The target is a cytoplasmic protein from Companilactobacillus, and the chain shown may be one domain of it.

Target sequence: MDNSQKITNEIIQVSGMGQDKQEAVADGLSKISKIVRKKNEITVQITPLSIEIDKAECKEYTERFLFIFLPRKRSIYNVSMSIKIEIKYMDLSEIDFTEKQIKDPNGVRLPGLNSLRSSKGS

Starting binder, a 68-residue minibinder: SEELARTIYEVFKAAIDQMRREDPSFDRAPSLVERNGRLVIEFSSPGPIPENTDRLFDLARPGLLALN

Computed backbone of the complex, before any changes:
Amino acid sequence: MDNSQKITNEIIQVSGMGQDKQEAVADGLSKISKIVRKKNEITVQITPLSIEIDKAECKEYTERFLFIFLPRKRSIYNVSMSIKIEIKYMDLSEIDFTEKQIKDPNGVRLPGLNSLRSSKGS
Amino acid sequence: SEELARTIYEVFKAAIDQMRREDPSFDRAPSLVERNGRLVIEFSSPGPIPENTDRLFDLARPGLLALN
């Protein structure tokens, strides 16, 4: 029985935000694993192949503190990226499991020892 | 956007350097390439893909802030 690992390449578009450029990029990249896991049954490995920046924005705003007259400028960075990845995953529907039954270690015997009595997949 | 592309490159390079300290056989390499007038970060490896490659994404988030 061959263990089926499948490989596919996908382009995933993610966006992230943060108070500096590095944080925005890290936020966007952190979403890749979640997106892949929703699409695949068991993800074995995700490998980046390329990263391309689609859009980058910086928005400024003013923040004030209690008791302080000097306003502070703050920045919010938004970045959108297209990331090409290689995904290795396992397709569980192609794996043929063999069922076995074991004895209860507390001395109570279970009916139906090891065998395919309950049949595979039916 | 060129500055941001170089920032991403540096982050992944630092993460790869950290992974090499843990596993000296790790040899992924990022590069900056120009495509259609835009910079793209590409990854290559001369050998099989290392088993911990997806850790790069986990390292990228804190590694962007921890370069020394």
């Amino acid at each position: 029985m061959d263990n089926s690992q499948k490989i596919t390449n996908e382009i995933i578009q993610v966006s992230g935000m943060g108070q500096d450029k590095q944080e925005a990029v890290a936020d966007g990249l952190s979403k890749i694993s979640k997106i892949v896991r929703k699409k695949n049954e068991i993800t074995v490995q995700i490998t980046p192949l390329s990263i391309e920046i689609d859009k980058a924005e910086c928005k400024e705003y003013t923040e004030r503190f209690l008791f302080i007259f000097l306003p502070r400028k703050r920045s919010i960075y938004n970045v959108s990226m297209s990331i090409k990845i290689e995904i290795k995953y396992m397709d569980l529907s192609e794996i043929d499991f063999t069922e076995k039954q074991i004895k209860d270690p507390n001395g109570v015997r279970l009916p139906g020892l090891n065998s395919l009595r309950s049949s595979k997949g039916s | 956007s060129e500055e941001l592309a170089r920032t991403i490159y540096e982050v992944f390079k630092a993460a790869i350097d950290q992974m090499r300290r843990e596993d000296p056989s790790f040899d992924r390499a990022p590069s900056l390439v120009e495509r259609n007038g835009r910079l793209v970060i590409e990854f290559s490896s001369p050998g099989p893909i290392p088993e911990n490659t997806d850790r790069l994404f986990d390292l990228a988030r804190p590694g962007l802030l921890a370069l020394n």

The site comprises a target helix running from Lys21 to Ile32 and a neighbouring stretch of strand from Val44 to Asp54. The binder's first helix covers a largely nonpolar surface that includes target Val25, Leu29, Ile51 and Ile53. Its second strand pairs with target Leu49 and Ile51, and its second helix reaches from target Thr47 and Pro48 across to Ala26. All structures and binding changes described here are computed, and none has been measured in a laboratory. Each candidate is made from the running best and compared with it, and mutations always refer to the binder.

It seems from the prediction that the p.Thr7Ser + p.Thr53Lys variant binds less strongly than the starting design. Binder Thr7 originally rests against target Gln22, and binder Thr53 against target Thr47. The candidate has no reliable modelled position on the target, so its contacts cannot be interpreted and neither mutation can be singled out. The starting design remains the running best.

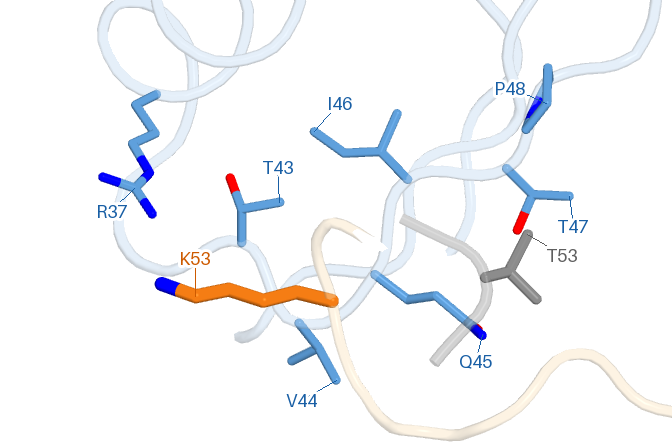
The p.Thr53Lys mutation near target Gln45, Ile46 and Thr47, with the variant overlaid on the earlier pose (old side chain gray, new one orange, target residues blue). Only one of the repeated predictions is pictured each time, with dashes for its possible hydrogen bonds; the text goes by what most predictions agree on, which may be fewer bonds.

Once p.Leu56Met + p.Arg61Ala is introduced, the binder is predicted to bind far more tightly. Both mutations lie in the second helix. Met56 sits against target Pro48, as leucine did, while Ala61 only grazes target Ala26, which arginine had packed against. Binder Leu65 now reaches Ala26 and binder Thr53 gains a hydrogen bond to target Gln45, although binder Thr7 loosens from Gln22. A flexible methionine and a small alanine may let the helix settle closer, but this candidate cannot divide the credit. Both mutations are carried forward.

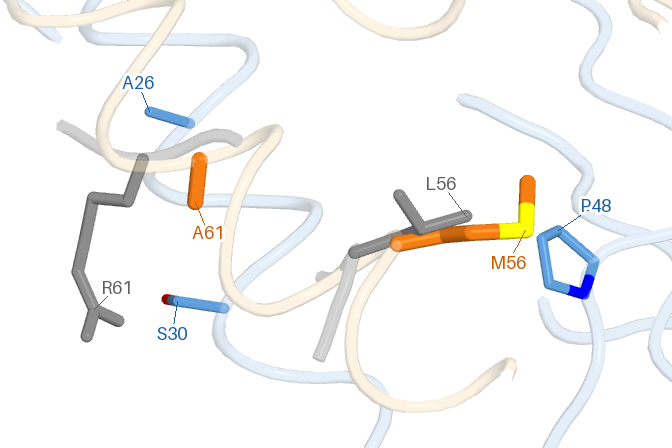
The p.Leu56Met and p.Arg61Ala mutations with target Ala26, Ser30 and Pro48.

The p.Asp54Tyr mutation probably leaves the binder much more weakly bound, according to the model. In the running best, Asp54 of the second helix touches target Gln45 and Ile46 and hydrogen-bonds to the Ile46 backbone through both its main chain and its side chain. Tyrosine keeps the main-chain bond and the Ile46 packing but loses the rest, and binder Arg28 lets go of the target Pro48 backbone. A short polar group likely suits this exposed backbone better than a bulky ring. Asp54 is retained.

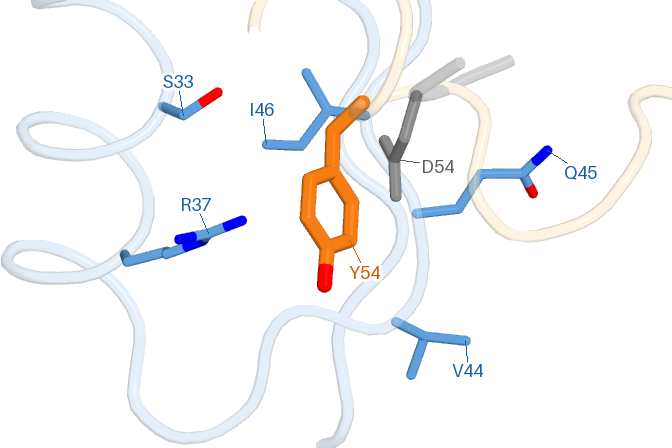
The p.Asp54Tyr mutation beside target Val44, Gln45 and Ile46.

When placed in the running best, p.Leu4Tyr + p.Thr7Ile leaves predicted binding about where it was. In the first helix, Tyr4 keeps leucine's contacts with target Lys21, Val25, Ile53 and Val79 and adds Ala56. Ile7 packs against target Lys21, Gln22 and Val25, whereas threonine only brushed Gln22. This surface appears to accept larger side chains without rewarding the extra contact, and neither mutation is kept.

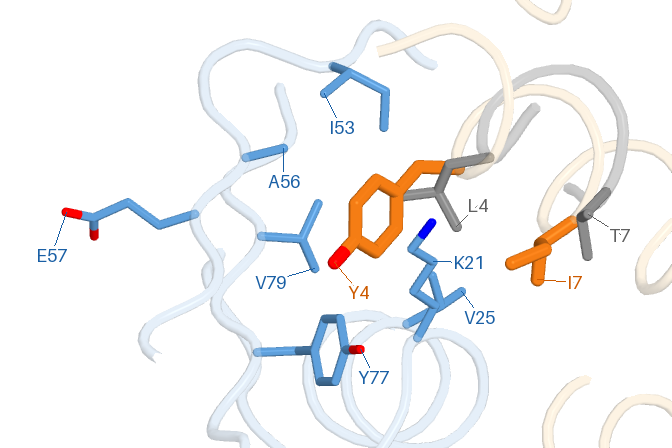
The p.Leu4Tyr and p.Thr7Ile mutations among target Lys21, Val25, Ile53, Ala56 and Val79.

The p.Arg28Phe variant appears, by computation, to bind about as strongly as the running best. This loop residue trades a hydrogen bond to the backbone of target Pro48 for ring packing on Thr47, while binder Asp54 loses its main-chain bond to target Ile46. The new packing may offset the lost polar contacts. Arg28 stays.

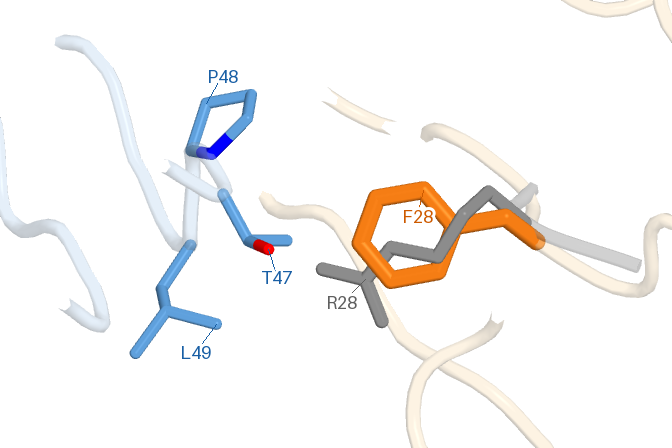
The p.Arg28Phe mutation next to target Thr47, Pro48 and Leu49.

With p.Met56Leu + p.Leu65Arg in place, the binder is expected to bind far more loosely. The restored Leu56 still touches target Pro48. Near the end of the same helix, Arg65 keeps leucine's contact with target Ala26 but not with Glu23. Binder Thr53 also loses its hydrogen bond to the target Ile46 backbone, though binder Glu51 gains one to Gln45. Either mutation, or their combination, could be unsettling the helix, and the pair is discarded.

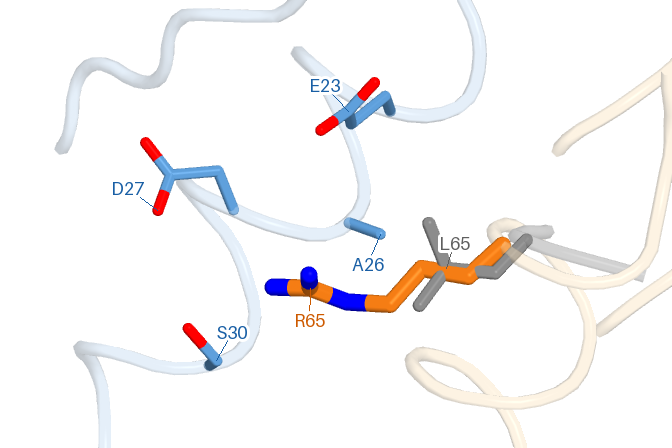
The p.Leu65Arg mutation facing target Glu23, Ala26, Asp27 and Ser30.

In all likelihood, p.Leu4Ile + p.Val40Tyr leaves modelled binding just as tight. Ile4 retains target Lys21, Ile53 and Val79 but misses Val25, and Tyr40 on the second strand lies against target Glu52, as valine did. Binder Thr7 gains packing on target Lys21 and Gln22, while binder Arg38 loses a salt bridge to target Asp54 and binder Leu64 leaves Gln22 and Val25. The gains and losses seem to balance, and the running best is unchanged.

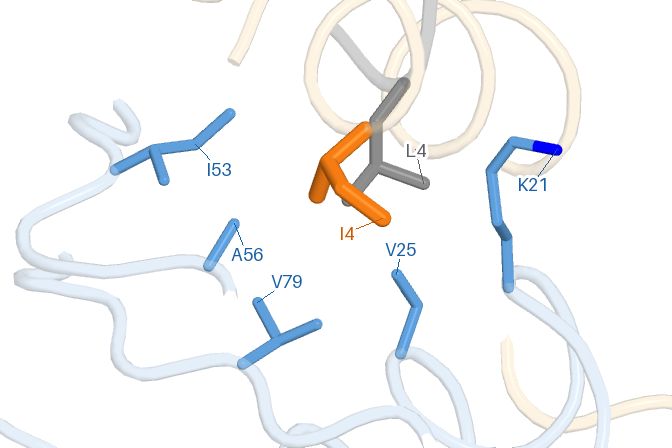
The p.Leu4Ile mutation with target Lys21, Val25, Ile53 and Val79.

Placed in the running best, p.Phe43Ile shifts predicted binding very unfavorably. Phe43, on the second strand, spreads its ring over target Pro48, Leu49 and Ile51. Isoleucine preserves the backbone pairing with Leu49 but packs only against Pro48. Nonpolar character alone is evidently insufficient, probably because the shorter, branched side chain cannot span this patch. New contacts from the first helix do not compensate, and Phe43 is kept.

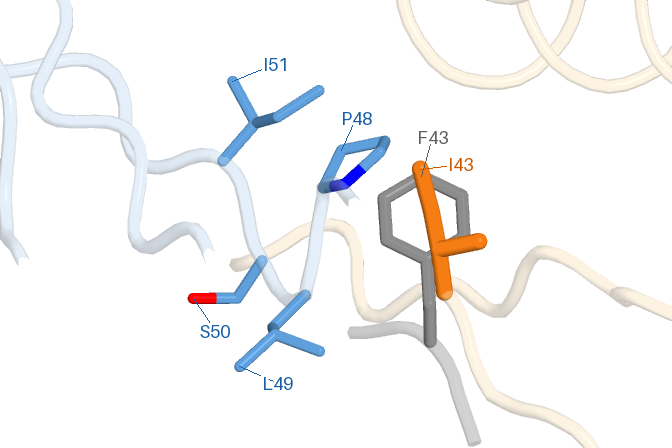
The p.Phe43Ile mutation over target Pro48, Leu49 and Ile51.

It seems that the p.Pro62Glu variant binds more strongly than the running best in the model. Neither proline nor glutamate makes a lasting target contact from this position in the second helix, but binder Leu67 now packs against target Gln22. Proline lacks the amide hydrogen needed for regular helical bonding, so replacing it may steady the helix and help its end reach the target. This candidate becomes the running best.

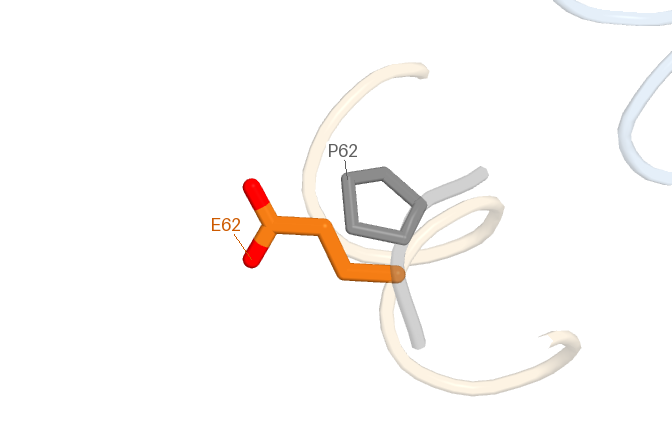
The p.Pro62Glu mutation, with no target residue near enough to be drawn.

Once p.Met56Leu is made on its own, the binder is predicted to bind more loosely. Both side chains touch target Pro48, so the difference shows in their surroundings. Binder Arg28 and Thr53 lose hydrogen bonds to the target backbone at Pro48 and Ile46, respectively, and binder Phe57 comes away from Ile46. Unbranched methionine may fit over Pro48 without disturbing these neighbours. The result supports a share for Met56 in the earlier paired gain, and it is retained.

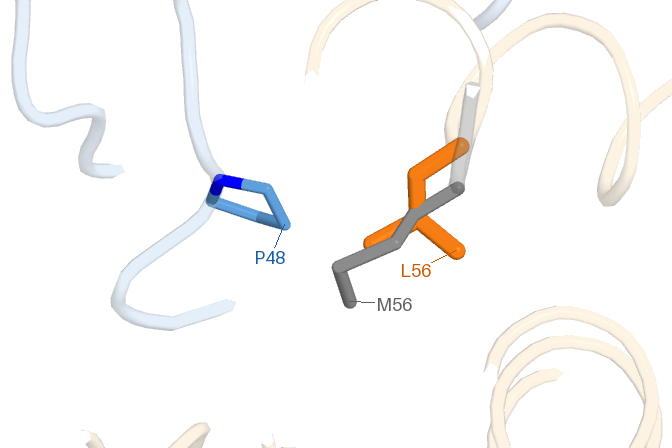
The p.Met56Leu mutation against target Pro48.

Probably, p.Val40Tyr + p.Pro50Tyr leaves the binder far less tightly bound, as modelled. Tyr40 again rests on target Glu52. In the loop before the second helix, Tyr50 only skims target Gln45, Ile46 and Thr47, and the backbone hydrogen bond from Pro50 to Gln45 disappears, as does that from binder Thr53. Because Tyr40 was tolerated in another pairing, suspicion falls on position 50, although it is not isolated here. Neither mutation is kept.

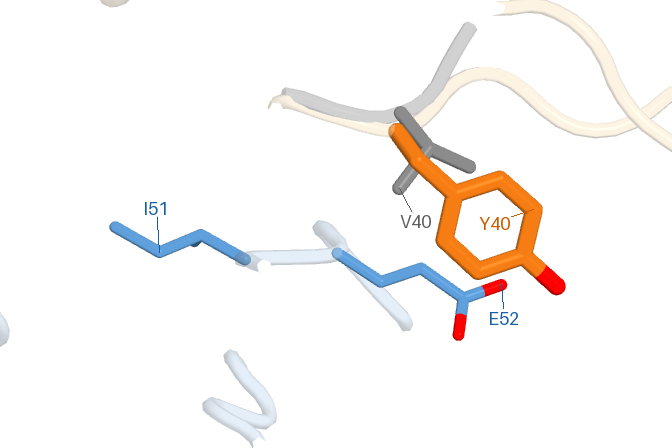
The p.Val40Tyr mutation near target Ile51 and Glu52, with the old binder overlaid on the new pose.

Introduced alone into the running best, p.Leu65Arg leaves computed binding essentially where it was. Arginine keeps leucine's packing on target Glu23 and Ala26 and adds a salt bridge to Glu23. Such a bridge may gain little at an exposed edge, where water competes for both charges. The mutation is therefore unlikely to explain, by itself, the large loss seen alongside p.Met56Leu, though that binder still had Pro62. Leu65 stays.

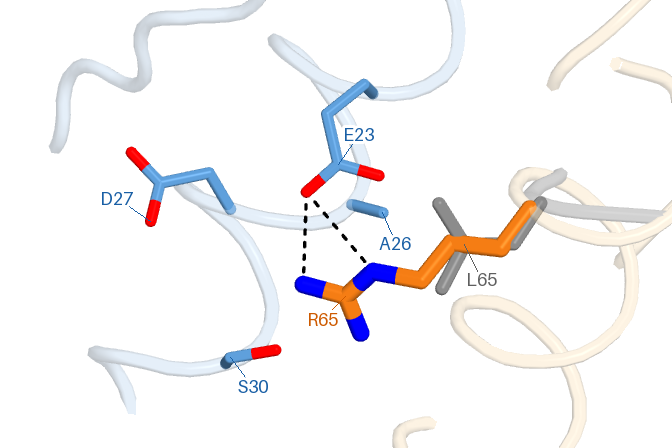
The p.Leu65Arg mutation near target Glu23, Ala26 and Asp27.

The p.Glu51Ser + p.Leu64Met variant seems, in prediction, to bind less strongly than the running best. Loop position 51 makes only glancing contact with target Gln45 as either residue. Met64 keeps target Gln22 and Val25 but loses Ala26, and binder Arg28, Thr53 and Asp54 each give up a contact in the target's Gln45 to Pro48 segment. A poorer fit at position 64 or an altered loop could be responsible, and both mutations are dropped.

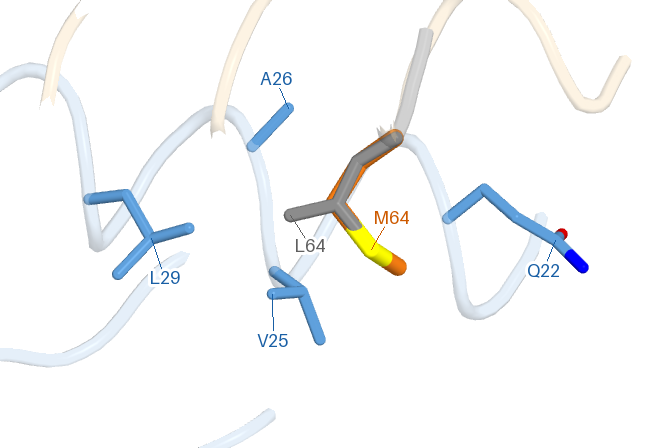
The p.Leu64Met mutation with target Gln22, Val25, Ala26 and Leu29.

Once p.Arg28Phe + p.Leu65Arg is in place, the binder is expected to bind much as before. Phe28 again exchanges the hydrogen bond to target Pro48 for packing on Thr47, and Arg65 again forms a salt bridge with target Glu23. These individually neutral mutations offer no advantage together and are not carried forward.

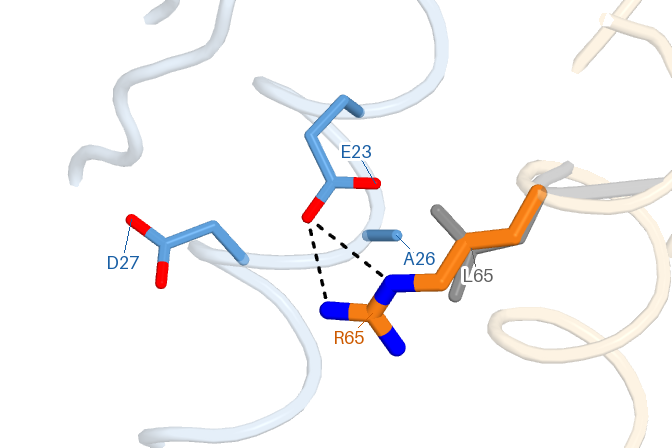
The p.Leu65Arg mutation alongside target Glu23, Ala26 and Asp27.

The p.Met19Glu mutation probably leaves predicted binding less tight. Neither residue at this first-helix position touches the target consistently, so direct contacts do not explain the result. Elsewhere, binder Leu4 loses target Val79 and binder Asp54 loses its packing and main-chain bond with Ile46, while binder Phe43 and Phe57 gain contacts. The added charge may disturb the binder's own packing. Met19 is retained.

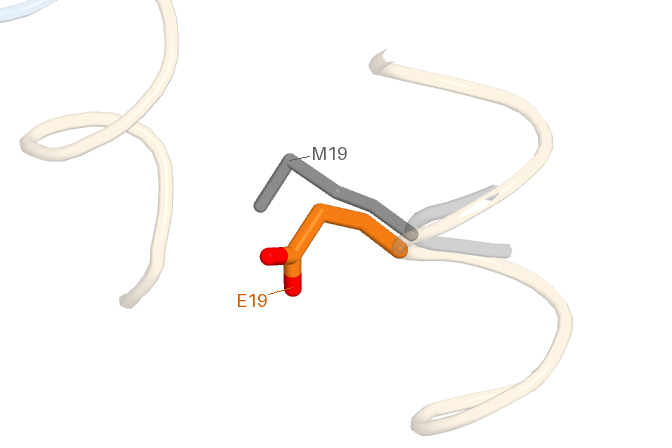
The p.Met19Glu mutation, which has no target residue close enough to show.

When placed in the running best, p.Arg28Phe + p.Pro50Ala shifts modelled binding unfavorably. Phe28 packs on target Thr47 and Pro48 in place of arginine's hydrogen bond, and Ala50 loses the backbone bond to target Gln45 without making any stable contact. Since p.Arg28Phe was neutral alone, position 50 is the likelier cause. Both replacements tried there lose the same bond, suggesting that proline's rigidity holds the loop in position. The pair is not kept.

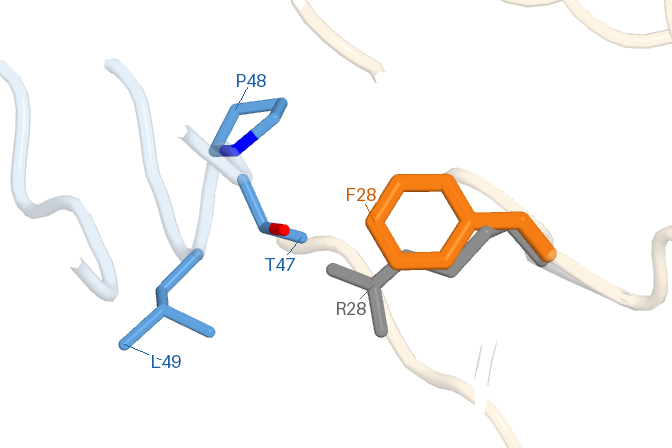
The p.Arg28Phe mutation beside target Thr47, Pro48 and Leu49.

The best design overall carries p.Leu56Met + p.Arg61Ala + p.Pro62Glu. It is predicted to bind far more strongly than the starting design, with a confidently modelled interface.

Final sequence: SEELARTIYEVFKAAIDQMRREDPSFDRAPSLVERNGRLVIEFSSPGPIPENTDRMFDLAAEGLLALN

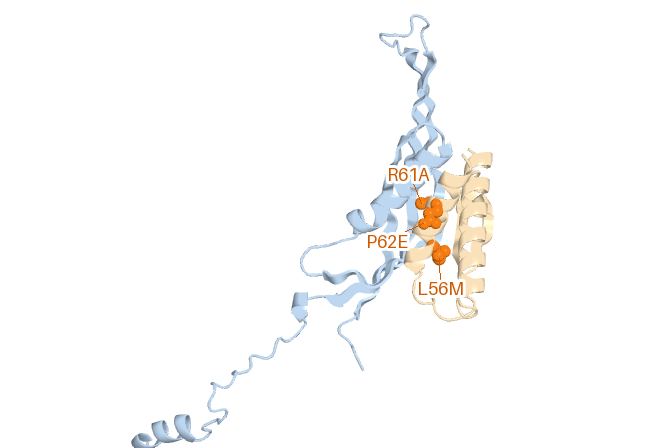
The final complex, with the target pale blue, the binder pale orange and the side chains that differ from the start as orange spheres.

The predictions favor a binder that pairs with the target strand through Ile41 and Phe43 and closely covers the region from target Gln45 to Ile51. This calls for an aromatic ring at binder position 43, methionine rather than leucine at 56, a short hydrogen-bonding aspartate at 54 and, most likely, proline at 50. Binder Ile8, Phe12 and Phe57 provide nonpolar packing and Arg38 meets target Glu52 and Asp54, although these positions were not varied. Along the second helix, glutamate is preferred to proline at 62, while Thr53, Ala61 and Leu64 belong to the favored arrangement without having been tested singly.

Binder positions 4, 7, 28, 40 and 65 tolerate some variation, but added bulk or a salt bridge there brings no predicted gain. The changes to avoid are those that shorten the reach of Phe43, disrupt hydrogen bonding to target Gln45 and Ile46, or put an acidic side chain in place of binder Met19.